The starting design is a 73-residue minibinder with two main helices, and its target is an archaeal ribose-5-phosphate isomerase. At the outset, the binder has no well-defined place on the target's surface. Every structure here is computed and every binding outcome is inferred from those structures, with nothing measured.

Target sequence: MEKEVSTIFLASDHAGFALKEKIKDYLILKGYTIFDFGPFKFNKDDDYSDYAFNVAEKVVKSKDCLGVLICGSAAGMCIAANKVSGARAIAAYDSCISKLAREYNNANILCLSSRFISEDKNKKILDAFLKARFSNAERHKRRINKIEVYEKKHG

Starting binder: DEEEEREILVKLQRALNPLLRANGDRIIDTRYRAEGLGKAEREALLKTPKREERMILRIVRAVNRRLRRHIHQ

This is the structural model for those sequences.
């Protein structure tokens, strides 16, 4: 099966470490190229923003890629990733929201919760995110462009 | 055979990940340490780690193209 998105930039913090390793294996089996920014062993003292910045910076400069970030609630990863100009991160707790974020908002980073969402449900959320495509509707492009203009003025 | 090649390619991806992370950390650290410098000086300091980034990503992309041939063509 050929997929338009071929590359996933992946990271977690300590809270998401176990899930990240399972998601990585899952995605490799599905044929994605995985760039894993860590952690590579459990580290309770890590800071989620460092991982989020690494992933987001690669996503915004790369083609045919998406980012996946995992922490306890997904909120911190999402907040940090969205500070990178061009990043459009979403914390998604169900597959419908992850699909719509891709289709309507051209989200390029998915943030998953290891604490509140089961592994199986996170895989469904992830699958919906990866299968969906940006609609290219003019109203959605216009709204996204306003964000991009704001970033240029204030970045 | 195809399965053996696939397993080798997966191992290669996993070996590259720590290298990519170290490069990413270096870029972020370099930007932090260059925060008082002029734009030209900052760009000069980032030249080498960004070149390394491009090389690493190019290698991983080549691995991805080869791996995709083994996934449901």
């Amino acid at each position: 099966m050929e997929k338009e998105v071929s590359t996933i930039f992946l990271a977690s913090d300590h809270a998401g470490f176990a899930l990240k390793e399972k998601i990585k294996d899952y995605l490799i089996l599905k044929g994605y190229t995985i760039f894993d920014f860590g952690p590579f062993k459990f580290n309770k003292d890590d800071d989620y923003s460092d991982y989020a910045f690494n992933v987001a910076e690669k996503v915004v400069k790369s083609k045919d890629c998406l980012g996946v970030l995992i922490c306890g609630s997904a909120a911190g990863m999402c907040i940090a990733a969205n500070k990178v100009s061009g990043a459009r991160a979403i914390a998604a707790y169900d597959s419908c929201i992850s699909k719509l974020a891709r289709e309507y908002n051209n989200a390029n980073i998915l943030c998953l919760s290891s604490r509140f969402i089961s592994e199986d449900k996170n895989k469904k959320i992830l699958d919906a995110f990866l299968k969906a495509r940006f609609s290219n509707a003019e109203r959605h492009k216009r709204r996204i462009n306003k964000i991009e203009v704001y970033e240029k003025k204030h970045g | 055979d195809e399965e053996e090649e696939r397993e080798i390619l997966v191992k290669l991806q996993r070996a590259l990940n720590p290298l990519l992370r170290a490069n990413g950390d270096r870029i972020i650290d370099t930007r932090y340490r260059a925060e008082g410098l002029g734009k030209a000086e900052r760009e000069a300091l980032l030249k080498t780690p960004k070149r390394e980034e491009r090389m690493i990503l190019r290698i991983v992309r080549a691995v991805n193209r080869r791996l995709r041939r083994h996934i449901h063509q």

Each trial is compared with the baseline, the best design up to that point.

## Trial 1: R6V+R31K+L57P+N64Q

If the R6V+R31K+L57P+N64Q variant were built, would it bind the target better than the baseline?

Prediction: Probably not; it would fall short. Binder positions 6 and 31 lie in the first helix, and 57 and 64 in the second. Neither design docks convincingly, so there are no contacts to compare. Proline tends to disrupt helices, making L57P a suspect, but its effect cannot be separated from the others.

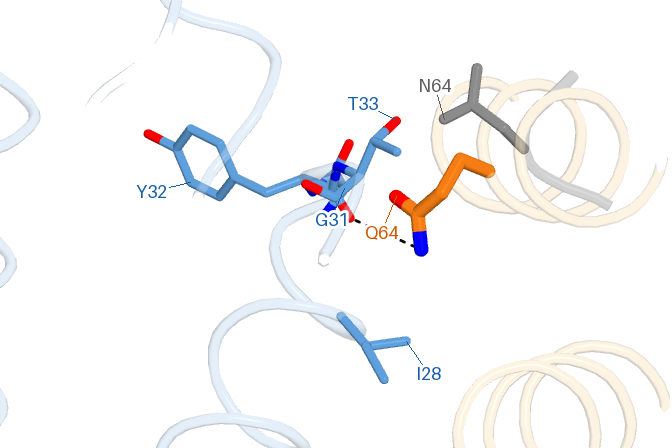
N64Q near target I28, G31, Y32 and T33, with the old binder overlaid on the new pose; in close-ups, the old side chain is gray, the new one orange and target residues blue. These views use one predicted model apiece and draw its polar contacts as dashes; the discussion ignores those that don't recur across predictions.

## Trial 2: R6K+V10E+N17E+L67H

For binding, is R6K+V10E+N17E+L67H an improvement or a regression?

Prediction: A regression. These substitutions add two acids to the binder's first helix and replace a hydrophobic leucine in the second. The binder still finds no settled position, so the cause is unclear.

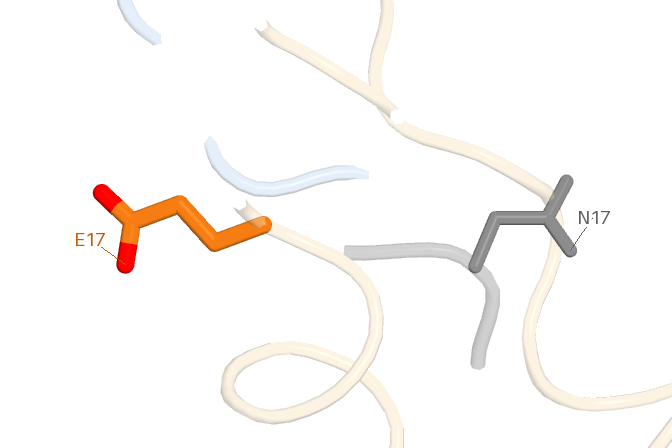
N17E, with the old binder overlaid on the new pose and no target residue near enough to draw.

## Trial 3: G24A

How is binding affected by G24A?

Prediction: Negatively. Alanine usually stabilizes a helix better than glycine does, yet adding its methyl group to the binder's first helix does not help. Neither version has reliable contacts that could explain this.

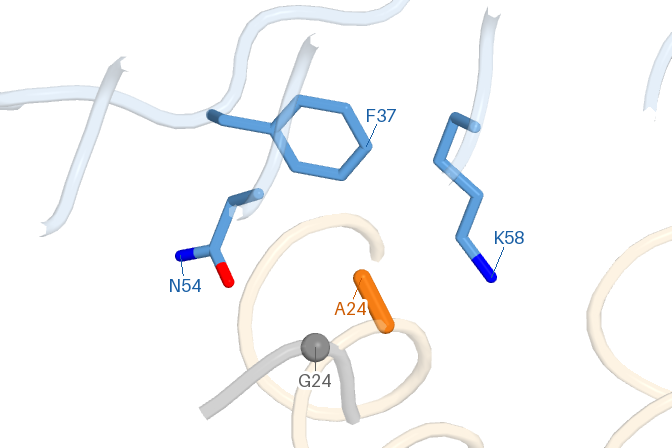
G24A beside target F37, N54 and K58.

## Trial 4: I28E

Does I28E raise binding?

Prediction: No, it lowers it. A hydrophobic side chain in the binder's first helix becomes a charged one. Losing nonpolar surface could be the cost, but the placement is uncertain both before and after.

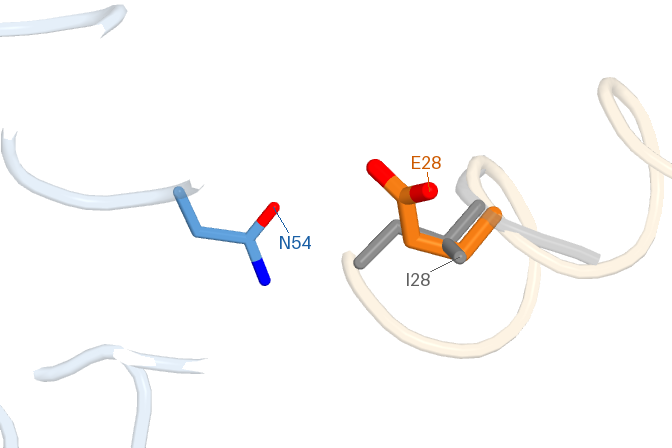
I28E near target N54, with the old binder overlaid on the new pose.

## Trial 5: I28V

Suppose the baseline acquires I28V. Which way would binding move?

Prediction: Downward, most likely. Valine keeps binder position 28 hydrophobic and branched, but is one carbon smaller. Taken with I28E, this suggests that isoleucine's full nonpolar bulk matters, though there is still no dependable pose to show why.

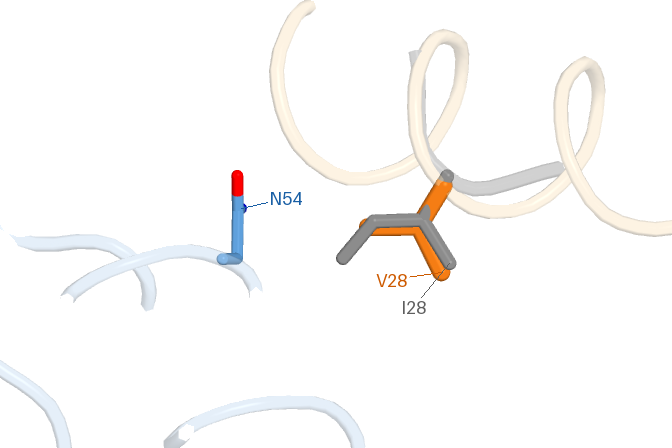
I28V near target N54, with the old binder overlaid on the new pose.

## Trial 6: D25E

Does D25E weaken the interaction between binder and target?

Prediction: Yes, it weakens it. This first-helix binder residue keeps its negative charge and grows by one methylene. Reach may matter here as well as charge, but neither design sits firmly enough to tell.

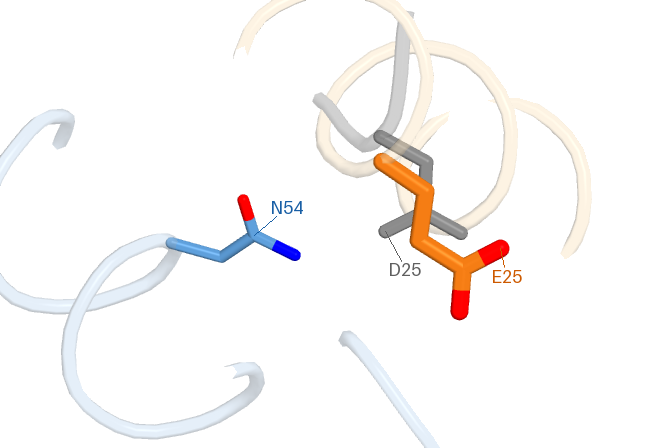
D25E beside target N54.

## Trial 7: Q13D

Would a Q13D variant outdo the baseline at binding the target?

Prediction: Most likely yes, and by a wide margin. With glutamine at this first-helix position, the binder has no settled pose. With aspartate it docks, and binder D13 forms a salt bridge to K24 on a target helix. The charge pair plausibly helps fix one orientation, letting the rest of the interface form. Q13D joins the baseline.

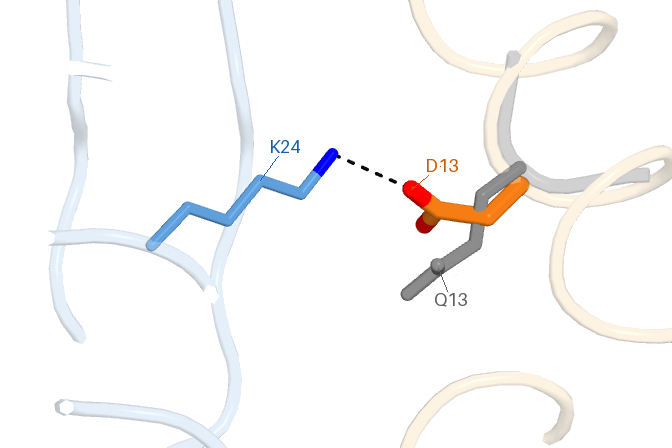
Q13D near target K24, with the old binder overlaid on the new pose.

## Trial 8: R68H

Is R68H a step forward or back for binding?

Prediction: A step forward. Late in the binder's second helix, R68 rests against target G31 and hydrogen-bonds to target T33. Histidine keeps the G31 contact and gives up the T33 bond, instead packing against target Y32 and bonding to its backbone. A compact polar ring may fit this turn between a target helix and strand better than a long, flexible arginine. R68H is carried forward.

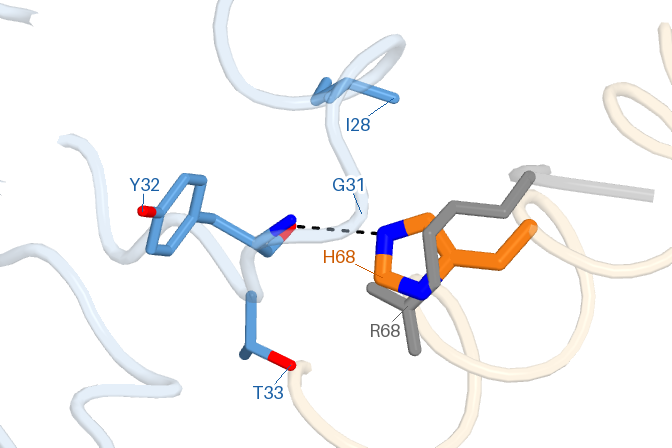
R68H with target I28, G31, Y32 and T33.

## Trial 9: R21Y

What does R21Y do to binding?

Prediction: It harms it severely. In the binder's first helix, R21 lies against target F37, F40 and Y51 and hydrogen-bonds to the F37 backbone. With tyrosine, the whole pose becomes unreliable. Arginine can lay its chain and flat, charged tip along aromatic rings while donating a hydrogen bond, a combination that the stiffer tyrosine probably cannot reproduce here.

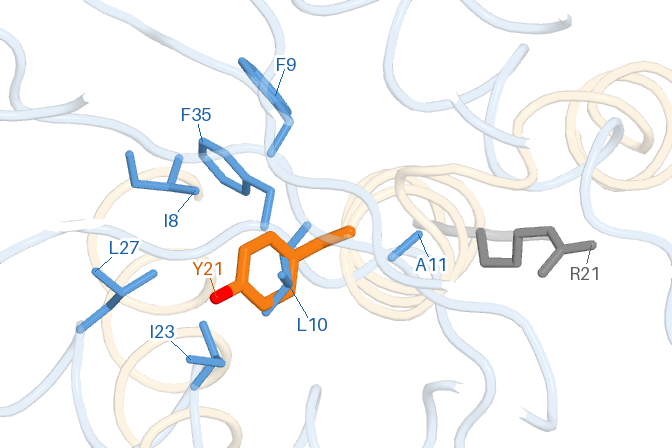
R21Y, with the variant overlaid on the earlier design's pose and target residues including F9, I23, L27 and F35 drawn.

## Trial 10: G24D

Does G24D increase binding?

Prediction: No, it reduces it sharply. Binder G24 only grazes target N54 and K58. An aspartate might seem a natural partner for that lysine, but the variant loses its defined pose. Since even alanine fares worse than glycine, this stretch of the first helix may need room to approach the target closely.

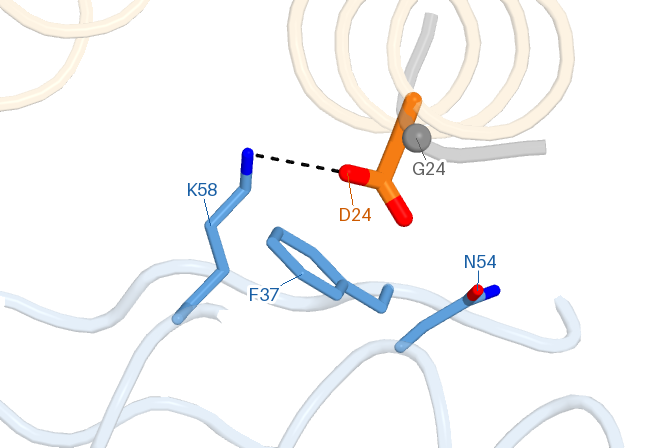
G24D beside target F37, N54 and K58.

## Trial 11: V10Q+P18M+L57M+I71M

If the baseline takes on V10Q+P18M+L57M+I71M, where does binding go?

Prediction: Up, most likely. In the binder's first helix, position 10 has no lasting target contact either way, while M18 lies against target F40 as the proline does. In the second, M57 keeps leucine's contact with target F35 and also reaches F9, and M71 covers target I28 and L29 as isoleucine does.

Elsewhere, binder R14 gains packing against target F40. Binder H68 lets go of target Y32 and bonds to the backbone of target I28 and L29. Flexible methionines may mold well to these hydrophobic patches, and removing proline may steady the helix, but no single substitution can take the credit. All four enter the baseline.

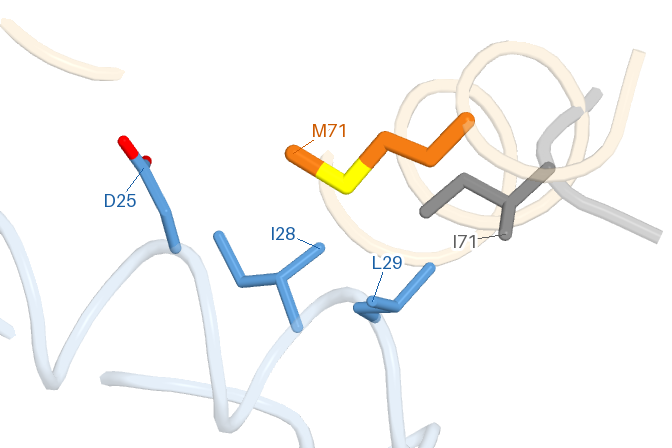
I71M with target D25, I28 and L29.

## Trial 12: G24Q+I28V+E53D+L67V

Does G24Q+I28V+E53D+L67V loosen the binder's hold on the target?

Prediction: Yes, it loosens it. In the binder's first helix, Q24 adds only glancing contacts with target F37 and E57, and V28 loses isoleucine's packing against target F53, N54 and E57. In the second, D53 keeps the salt bridge to target K58 but no longer packs against it, while V67 sits more closely against target I28 than leucine does.

Two other links vanish: the hydrogen bond from binder D25 to target N54, and the salt bridge from binder R31 to target E57. The grip on this target helix thus appears to erode. That agrees with the earlier result for I28V alone, though the blame here cannot be divided.

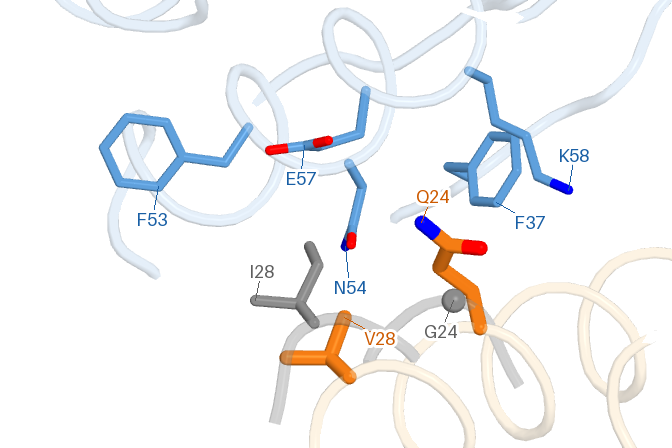
G24Q and I28V with target F37, F53, N54, E57 and K58.

## Trial 13: R61Q

Were R61Q made, would it bind better than the baseline?

Prediction: Probably not; they would be even. From the binder's second helix, R61 hydrogen-bonds to target T7 and lies across target T33 and F35. Glutamine retains only the T33 contact, so the other two seem dispensable. The baseline keeps arginine.

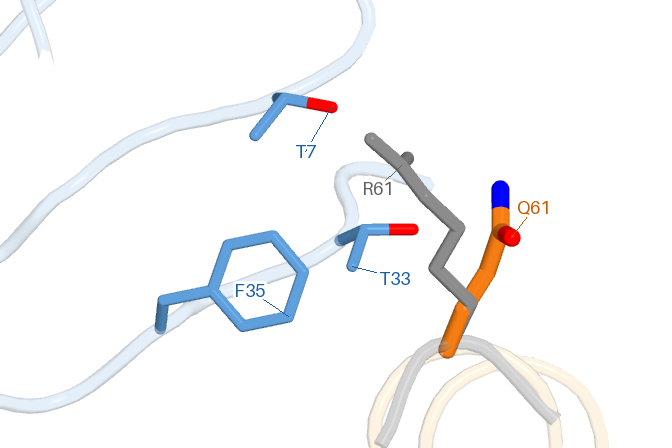
R61Q with target T7, T33 and F35.

## Trial 14: L67F

Does L67F count as a gain or a loss for binding?

Prediction: A loss. Binder L67, in the second helix, just brushes target I28, and the larger phenylalanine makes no consistent target contact. Binder R14 trades its packing on target F40 for a salt bridge with target E21. Binder R61 loses target T7 and T33, while binder H68 gains backbone bonds to target G31 and Y32. The ring may nudge the binder into a poorer fit without adding useful contact of its own.

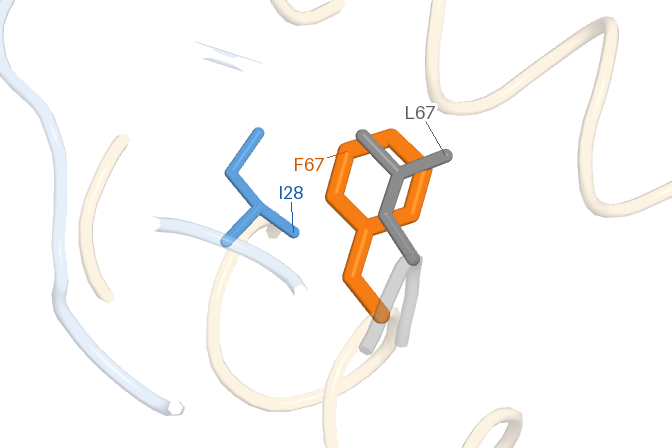
L67F near target I28.

## Trial 15: V60I

How does binding respond to V60I?

Prediction: It hardly changes. Both side chains pack from the binder's second helix against target F35, and the extra carbon finds no new partner. Valine apparently supplies enough hydrophobic surface, and it stays.

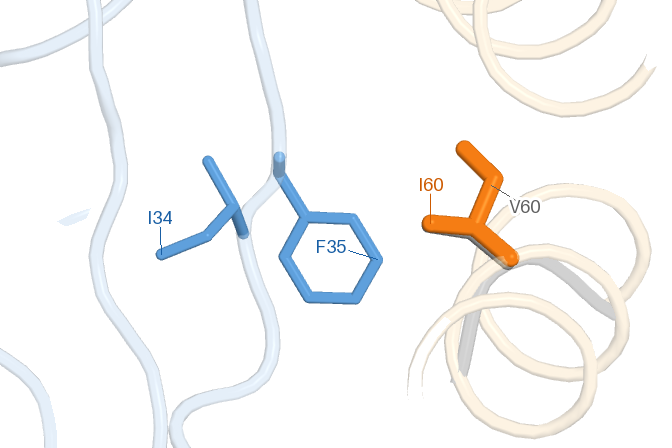
V60I with target I34 and F35.

## Trial 16: R26Q

Does R26Q strengthen binding?

Prediction: No, binding is flat. Neither residue at this first-helix binder position touches the target consistently, which probably explains the indifference. Binder K50 comes near the like-charged target K61, with no evident net cost. The baseline is unchanged.

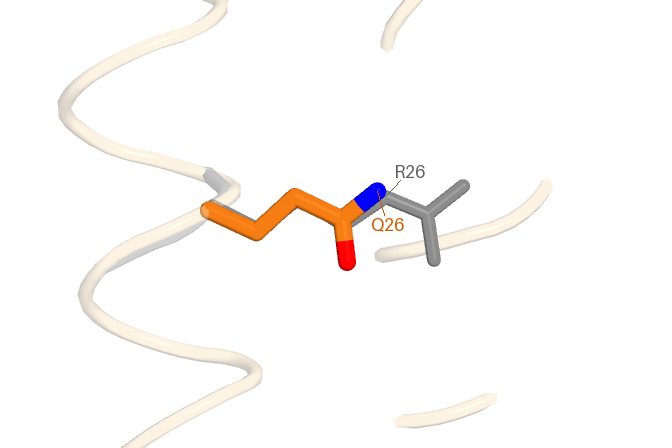
R26Q, with no target residue near enough to draw.

## Trial 17: R61Y

With R61Y added to the baseline, which way would binding shift?

Prediction: Probably nowhere; it stays level. Like glutamine, tyrosine at binder position 61 keeps the contact with target T33 and gives up those with T7 and F35. Three quite different side chains performing alike suggests a tolerant position. Arginine remains.

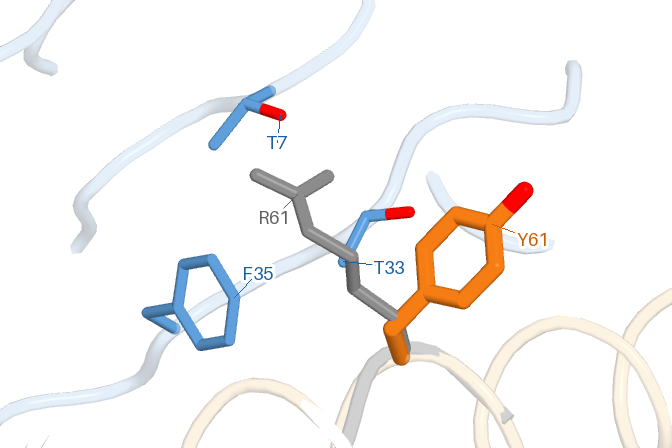
R61Y with target T7, T33 and F35.

## What this target wants

The best design comes from trial 11 and carries V10Q+Q13D+P18M+L57M+R68H+I71M. It has a confidently modelled interface and is predicted to bind far better than the starting design.

Final binder: DEEEEREILQKLDRALNMLLRANGDRIIDTRYRAEGLGKAEREALLKTPKREERMIMRIVRAVNRRLHRHMHQ

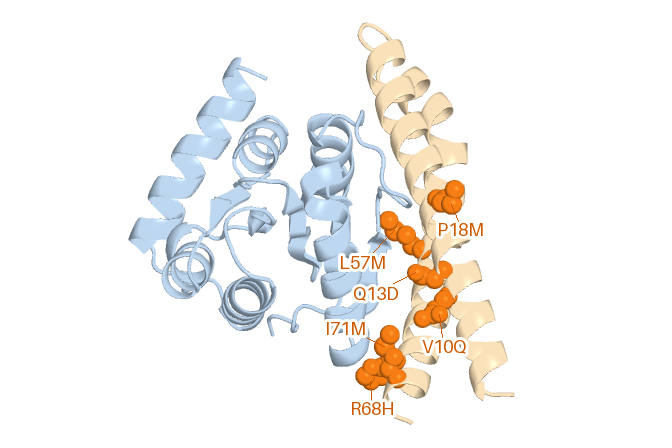
The whole final complex, with the target pale blue, the binder pale orange and side chains that differ from the start shown as orange spheres.

The predictions favor a binder that covers the target's exposed hydrophobic residues and secures that cover with well-placed polar contacts. On the first helix, the clearest preferences are aspartate at binder position 13, paired with target K24, and arginine at 21, among target F37, F40 and Y51. Binder R14 and M18 also cover target F40, and binder N17 bonds to the backbone of target D36.

Facing the target helix that carries F53, N54, E57 and K58, the predictions favor glycine at binder position 24, a short acid at 25 and isoleucine at 28. Binder R31 and E53 add salt bridges to target E57 and K58, respectively, though neither is tested alone.

Hydrophobic side chains suit the target's strands and the neighboring helix end: binder L20, M57 and V60 meet target F35, and binder M71 meets target I28 and L29. Histidine is preferred to arginine at binder position 68, where it bonds to exposed target backbone, as binder N64 and H72 also do. Binder positions 26 and 61 tolerate the substitutions tried, and 60 accepts valine or isoleucine.

The predictions argue against tyrosine at binder position 21, adding a side chain at 24 (especially aspartate), lengthening the acid at 25, shrinking or charging 28, and placing phenylalanine at 67.